# Designing a minibinder against Peptidase M15

The target is Peptidase M15: MMNLSPHFTLEELTRSEIADRFNIDNAPKEQGILDNLKLLAEELENVRDLLNNPIRINSAYRCLSVNDKLGSKPTSAHTKGLAADLTCSGYGTPRDVVAAIARSNLEYDQVILEFDRWVHYAIAPKGEKPRKQKLIIDKNGTRPFA

The starting binder: MNEEDENYDDAHGSKKVKEFMEELGEEVVYPILNLLPFETAMTVLMWVAGEVEIDLSEYPDLSPEDIEKIKKYREAYKKKQ

All structures here are generated by a model, and all binding effects are predicted from them rather than measured.

## Mutant 1

Binder Asp10 grazes target Gln110, Ser14 rests on target Phe115, and Glu26 forms a salt bridge with target Lys139. Could editing aspartate 10 to glutamate, serine 14 to valine and glutamate 26 to tryptophan weaken the interaction?

Unlikely; predicted binding stays similar, so the starting binder remains the template for further edits. Val14 adds packing against target Glu114 and Ile137, perhaps offsetting the lost salt bridge.

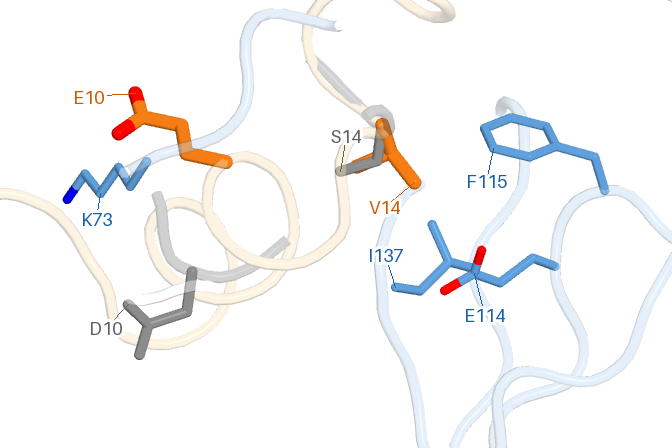
Aspartate 10 to glutamate and serine 14 to valine near target Lys73 and Phe115, with old side chains gray, new ones orange and target residues blue. In every panel, a dashed line is a polar contact in that particular model; a bond that most other predictions lack is treated as absent in the text.

## Mutant 2

Binder Glu39 hydrogen-bonds to target Ser16, Ser59 and the backbone of Glu17 and Ile18, while binder Val52 touches target Phe22. Does editing glutamate 39 to tryptophan and valine 52 to arginine leave binding unchanged?

No, predicted binding drops sharply, and no reliable pose emerges. Tryptophan probably cannot replace a carboxylate accepting several hydrogen bonds, though Arg52 may also hurt.

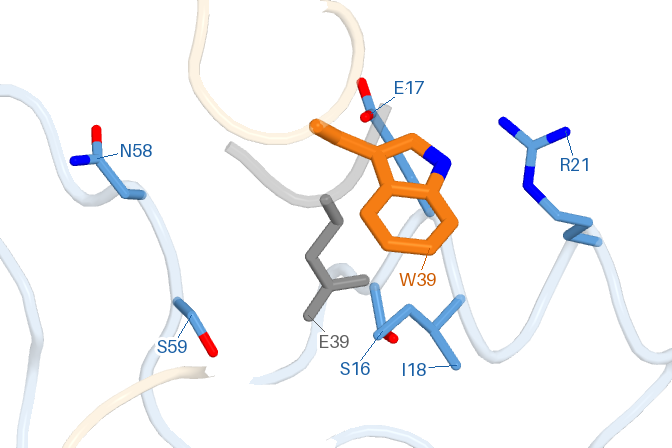
Glutamate 39 to tryptophan beside target Ser16, Ile18 and Ser59.

## Mutant 3

The binder's loop residue His12 contacts target Ser72 and Ser76, and its helical Phe38 leans on target Trp118. Does editing histidine 12 to glutamine and phenylalanine 38 to histidine retain, exceed or fall short of the template's binding?

It exceeds it in the prediction, and both edits carry forward. In a shifted pose, Gln12 meets target Lys73, His38 hydrogen-bonds to target Arg62, and binder Asp10 bonds to target Gln110. Either edit could be responsible.

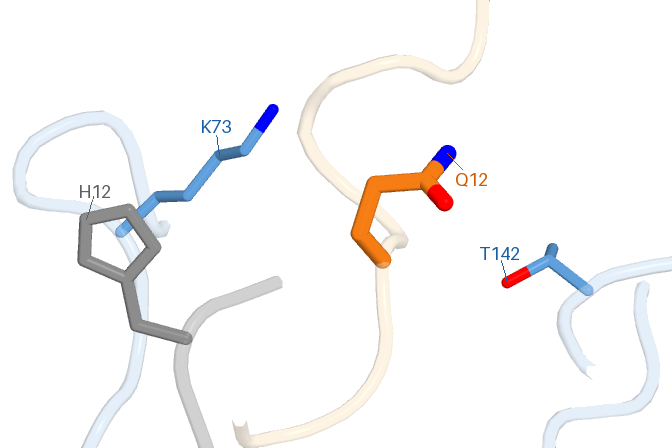
Histidine 12 to glutamine near target Lys73 and Thr142.

## Mutant 4

Binder Asp10 now pairs with target Arg131 as well as Gln110. Could editing aspartate 10 to arginine weaken the interaction?

Yes, the model expects weaker binding. Arg10 puts a positive charge beside target Arg131, probably turning attraction into repulsion.

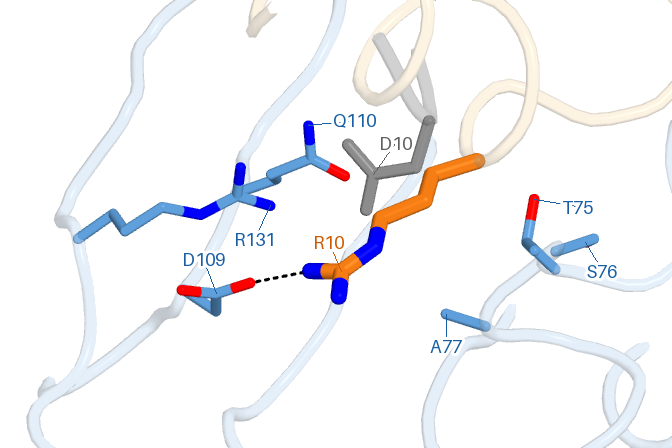
Aspartate 10 to arginine beside target Gln110 and Arg131.

## Mutant 5

Binder Ala11 bonds through its backbone to target Thr142, and Glu26 pairs with target Lys139. Does editing alanine 11 to phenylalanine and glutamate 26 to alanine leave binding unchanged?

No, computed binding goes down. Phe11 reaches target Phe115 and Ile137, but the binder shifts and loses its salt bridges at positions 10 and 26, which may outweigh the added packing.

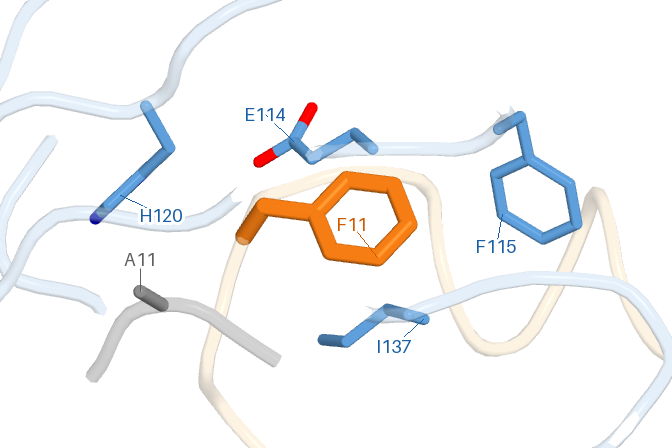
Alanine 11 to phenylalanine near target Phe115 and Ile137.

## Mutant 6

Binder Glu6 has no steady partner, whereas Glu39 bonds to target residues 16 to 18 and pairs with target Arg62. Does editing glutamate 6 to asparagine and glutamate 39 to phenylalanine match, beat or trail the template?

It trails far behind in predicted binding, with no dependable pose. Losing Glu39's polar network is the likeliest cause, although that edit is not isolated.

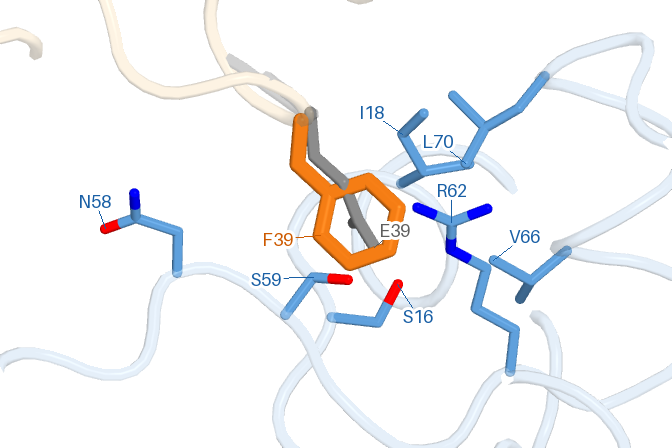
Glutamate 39 to phenylalanine among target Ser16, Ile18 and Arg62.

## Mutant 7

Binder Ala11 offers only its backbone bond to target Thr142. Could editing alanine 11 to arginine weaken the interaction?

Unlikely; it is predicted to strengthen it, and this mutant becomes the template. Arg11 forms a salt bridge with target Glu114 and lies against target Phe115 and Trp118, a patch that seems to suit a long, positively tipped side chain. The pose shifts, bringing binder Asp5 to target Lys73, Gln110 and Arg131.

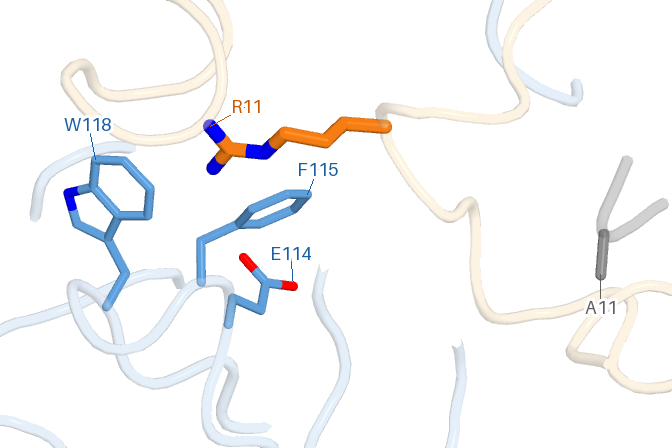
Alanine 11 to arginine beside target Glu114, Phe115 and Trp118.

## Mutant 8

Binder Asn2 brushes target Thr142, and Tyr30, in the second helix, rests against target Lys139. Does editing asparagine 2 to valine and tyrosine 30 to glutamate leave binding unchanged?

No, modelled binding falls steeply. Val2 touches target Thr142 and Pro144, and Glu30 still meets target Lys139, but binder Asp5 loses hydrogen bonds. That loss or the missing aromatic ring may be the cause.

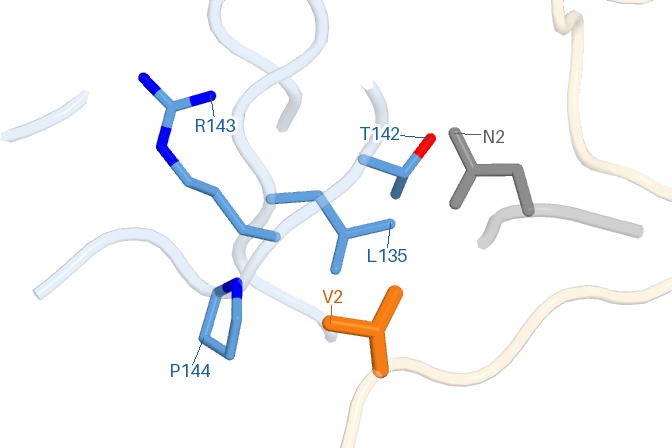
Asparagine 2 to valine near target Thr142 and Pro144.

## Mutant 9

Binder Arg11 pairs with target Glu114, Ser14 bonds to target Leu70's backbone, and Thr40 bonds to target Glu17. Does editing arginine 11 to phenylalanine, serine 14 to tyrosine and threonine 40 to glutamate retain, exceed or fall short of the template's binding?

It is predicted to fall short. Tyr14 hydrogen-bonds to target Glu114, but Phe11 cannot keep the salt bridge, and Glu40 approaches the target's equally negative Glu17. Both charge changes plausibly hurt.

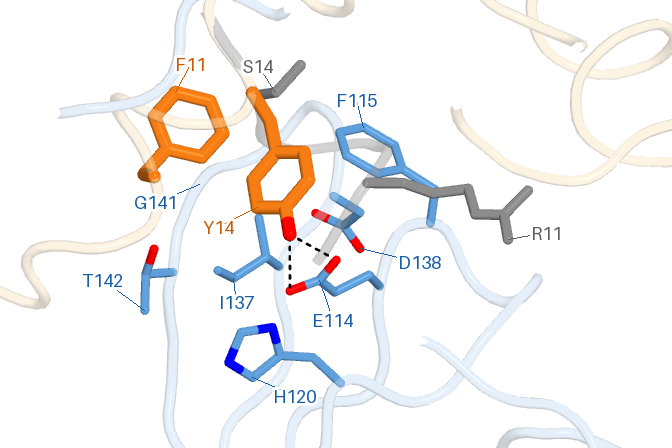
Serine 14 to tyrosine and arginine 11 to phenylalanine near target Glu114, Phe115 and Ile137.

## Mutant 10

Binder Arg11 engages target Glu114, Phe115 and Trp118. Could editing arginine 11 to phenylalanine alone weaken the interaction?

Yes, the predicted loss is large. The ring only skims target Ser72 and Glu114, and binder Asp5 loses its bonds as the pose shifts. In this loop, phenylalanine apparently offers little in return for the salt bridge.

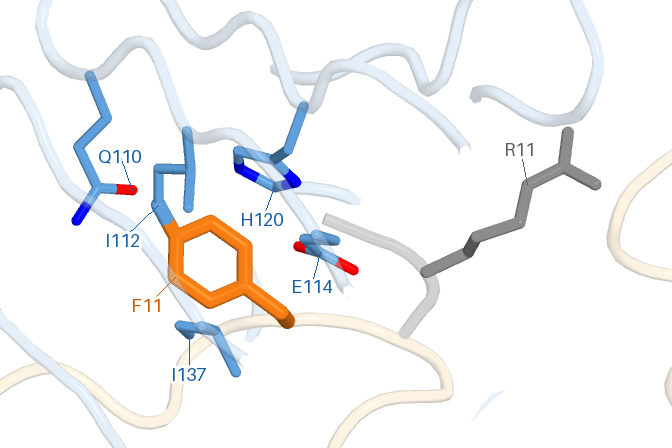
Arginine 11 to phenylalanine near target Glu114 and Ile137.

## Mutant 11

Binder Asp9 hydrogen-bonds to target Ser72, and Ile54 lies against target Arg21. Does editing aspartate 9 to glutamine and isoleucine 54 to phenylalanine leave binding unchanged?

No, expected binding is far lower. Phe54 keeps the contact with target Arg21, but Gln9 scarcely reaches the target and binder Asp5 loses its bonds. A displaced loop may explain the drop.

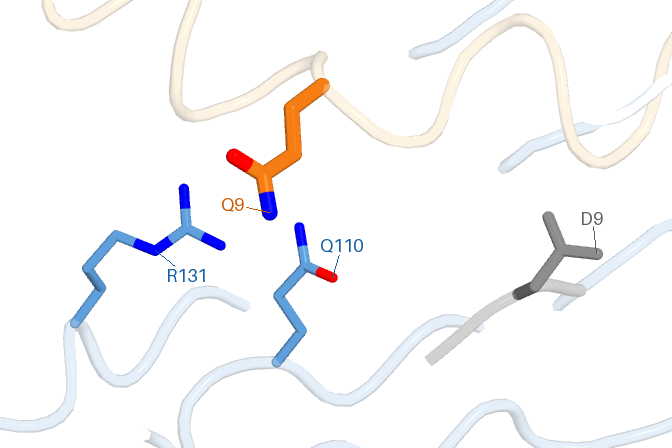
Aspartate 9 to glutamine with target Gln110 and Arg131.

## Mutant 12

On the binder's helices, Asn34 contacts target Phe115 and Arg117, His38 touches target Leu70, and Met46 touches target Phe22. Does editing asparagine 34 to serine, histidine 38 to phenylalanine and methionine 46 to phenylalanine match, beat or trail the template?

It beats it in predicted binding, and all three edits are kept. Ser34 makes little contact, Phe38 stays on target Leu70, and Phe46 spans target Ile18 and Phe22. Broader hydrophobic packing may help, but the pose also shifts and no edit can take sole credit.

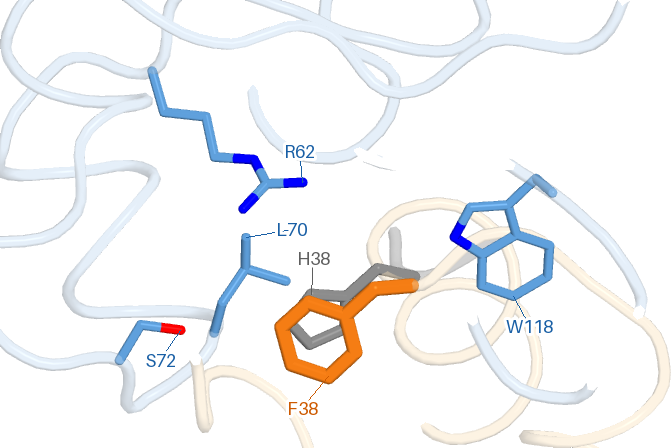
Histidine 38 to phenylalanine near target Leu70 and Trp118.

## Mutant 13

Binder Gln12 now hydrogen-bonds to the backbone of target Asp138. Could editing glutamine 12 to histidine weaken the interaction?

Unlikely; computed binding stays similar, and the template keeps glutamine. His12 preserves the bond, and its extra packing on target Asp138, Lys139 and Gly141 seems to add little.

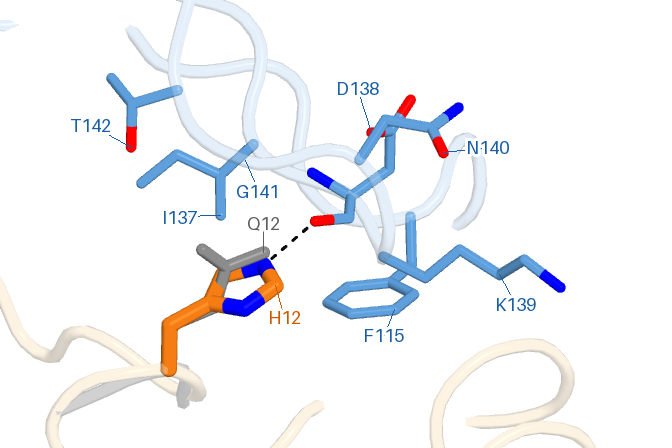
Glutamine 12 to histidine beside target Asp138, Lys139 and Gly141.

## Mutant 14

Binder Asp9 and Arg11 form salt bridges with target Lys73 and Glu114, respectively. Does editing aspartate 9 to glycine and arginine 11 to phenylalanine leave binding unchanged?

No, predicted binding goes up, making this the template. Phe11 settles on target Phe115 and Ile137 and bonds through its backbone to target Glu114. Binder Asp10 gains bonds to target His78 and Glu114. Since phenylalanine alone fares badly in an earlier template, glycine's flexibility may let the loop seat the ring, though the intervening helix edits could also matter.

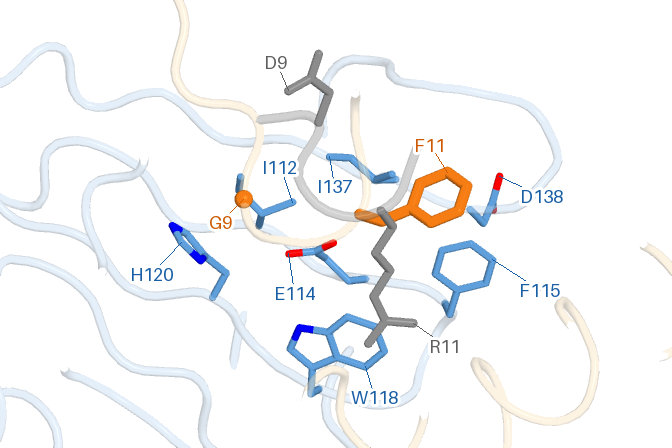
Arginine 11 to phenylalanine and aspartate 9 to glycine near target Glu114, Phe115 and Ile137.

## Mutant 15

Binder Phe38 rests on target Leu70 and Trp118, Glu53 grazes target Arg21, and Tyr59 hydrogen-bonds to target Glu17 and Arg21. Does editing phenylalanine 38 to proline, glutamate 53 to tyrosine and tyrosine 59 to valine retain, exceed or fall short of the template's binding?

It falls far short in the prediction. Pro38 trades target Leu70 for Asp85, Tyr53 finds no stable partner, and Val59 loses both hydrogen bonds. The losses at binder positions 38 and 59 are the likely causes.

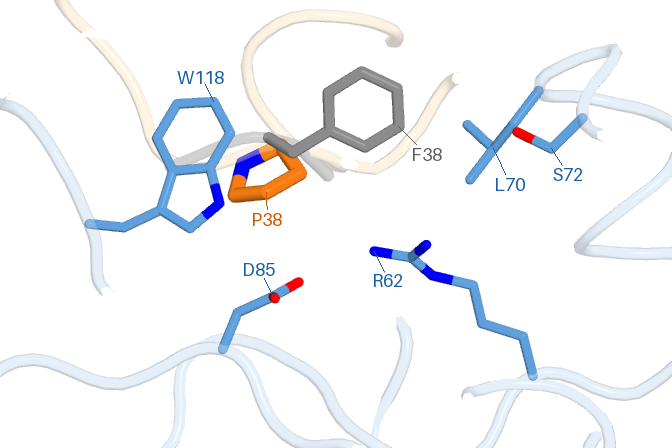
Phenylalanine 38 to proline near target Leu70, Asp85 and Trp118.

## Mutant 16

Binder Asn7 bonds to target Thr75 and Gln110, Tyr30 touches target Phe115 and Lys139, and Ile54 meets target Arg21. Could editing asparagine 7 to aspartate, tyrosine 30 to phenylalanine and isoleucine 54 to valine weaken the interaction?

Unlikely; modelled binding is about the same, so the template stands. Asp7 bonds to target Ala77 and Gln110, while Phe30 and Val54 keep the old partners, suggesting that Tyr30's hydroxyl is dispensable.

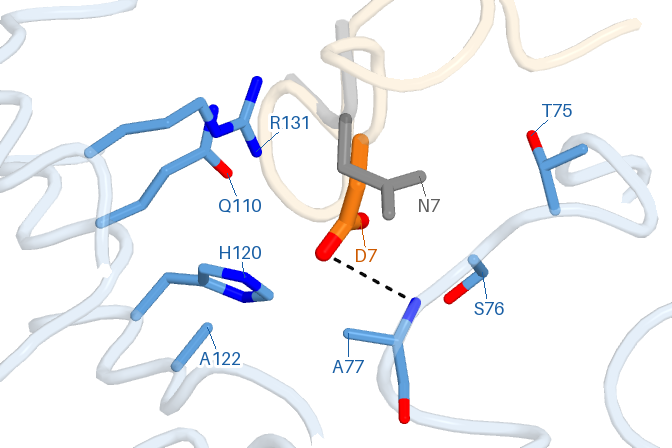
Asparagine 7 to aspartate near target Thr75, Ala77 and Gln110.

## Mutant 17

Binder Tyr30 spans target Phe115 and Lys139, while Glu53 just reaches target Arg21. Does editing tyrosine 30 to glutamine and glutamate 53 to tyrosine leave binding unchanged?

No, predicted binding declines. Tyr53 gains a backbone bond to target Arg21, but Gln30 lets go of target Phe115, and binder Phe11 loses its backbone bond. The ring at position 30 probably matters.

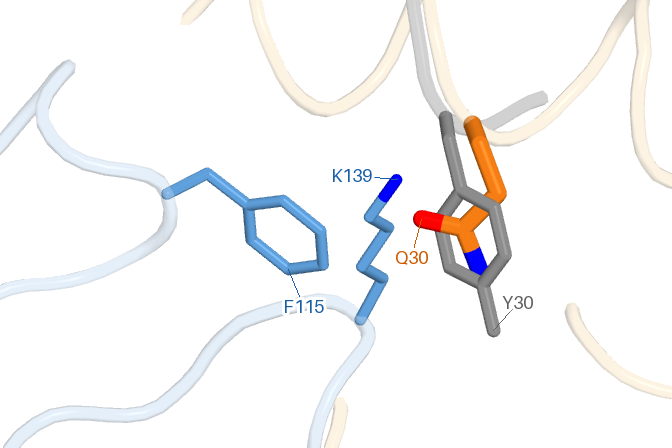
Tyrosine 30 to glutamine beside target Phe115 and Lys139.

## What this target wants

Mutant 14 is the best design, with far better predicted binding than the start. It carries Gly9, Phe11, Gln12, Ser34 and Phe46, with position 38 back to phenylalanine.

Its sequence: MNEEDENYGDFQGSKKVKEFMEELGEEVVYPILSLLPFETAMTVLFWVAGEVEIDLSEYPDLSPEDIEKIKKYREAYKKKQ

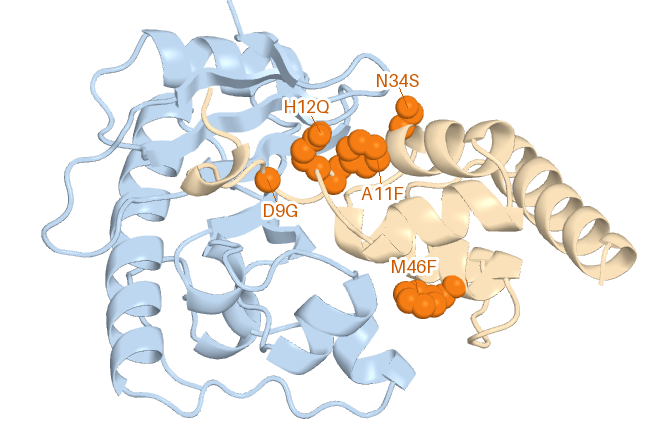
The final complex, with the target pale blue, the binder pale orange and side chains that differ from the start as orange spheres.

The predictions favor glutamate at binder position 39, where it hydrogen-bonds to target residues 16 to 18 and pairs with target Arg62. They also favor aromatic rings at binder position 30 against target Phe115, at 38 against target Leu70 and Trp118, and at 46 against target Ile18 and Phe22, plus tyrosine at 59 for target Glu17 and Arg21. All these preferences are inferred from combined edits.

In the binder's opening loop, the predictions favor aspartate at 10, which ends up bonded to target Arg62, His78, Trp118 and His120. Position 11 depends on context: arginine suits target Glu114, while phenylalanine succeeds only in the mutant that also has glycine at 9. The changes to avoid appear to be aromatics at binder position 39, arginine at 10, negative charge at 40, and losing the rings at 30, 38 or 59.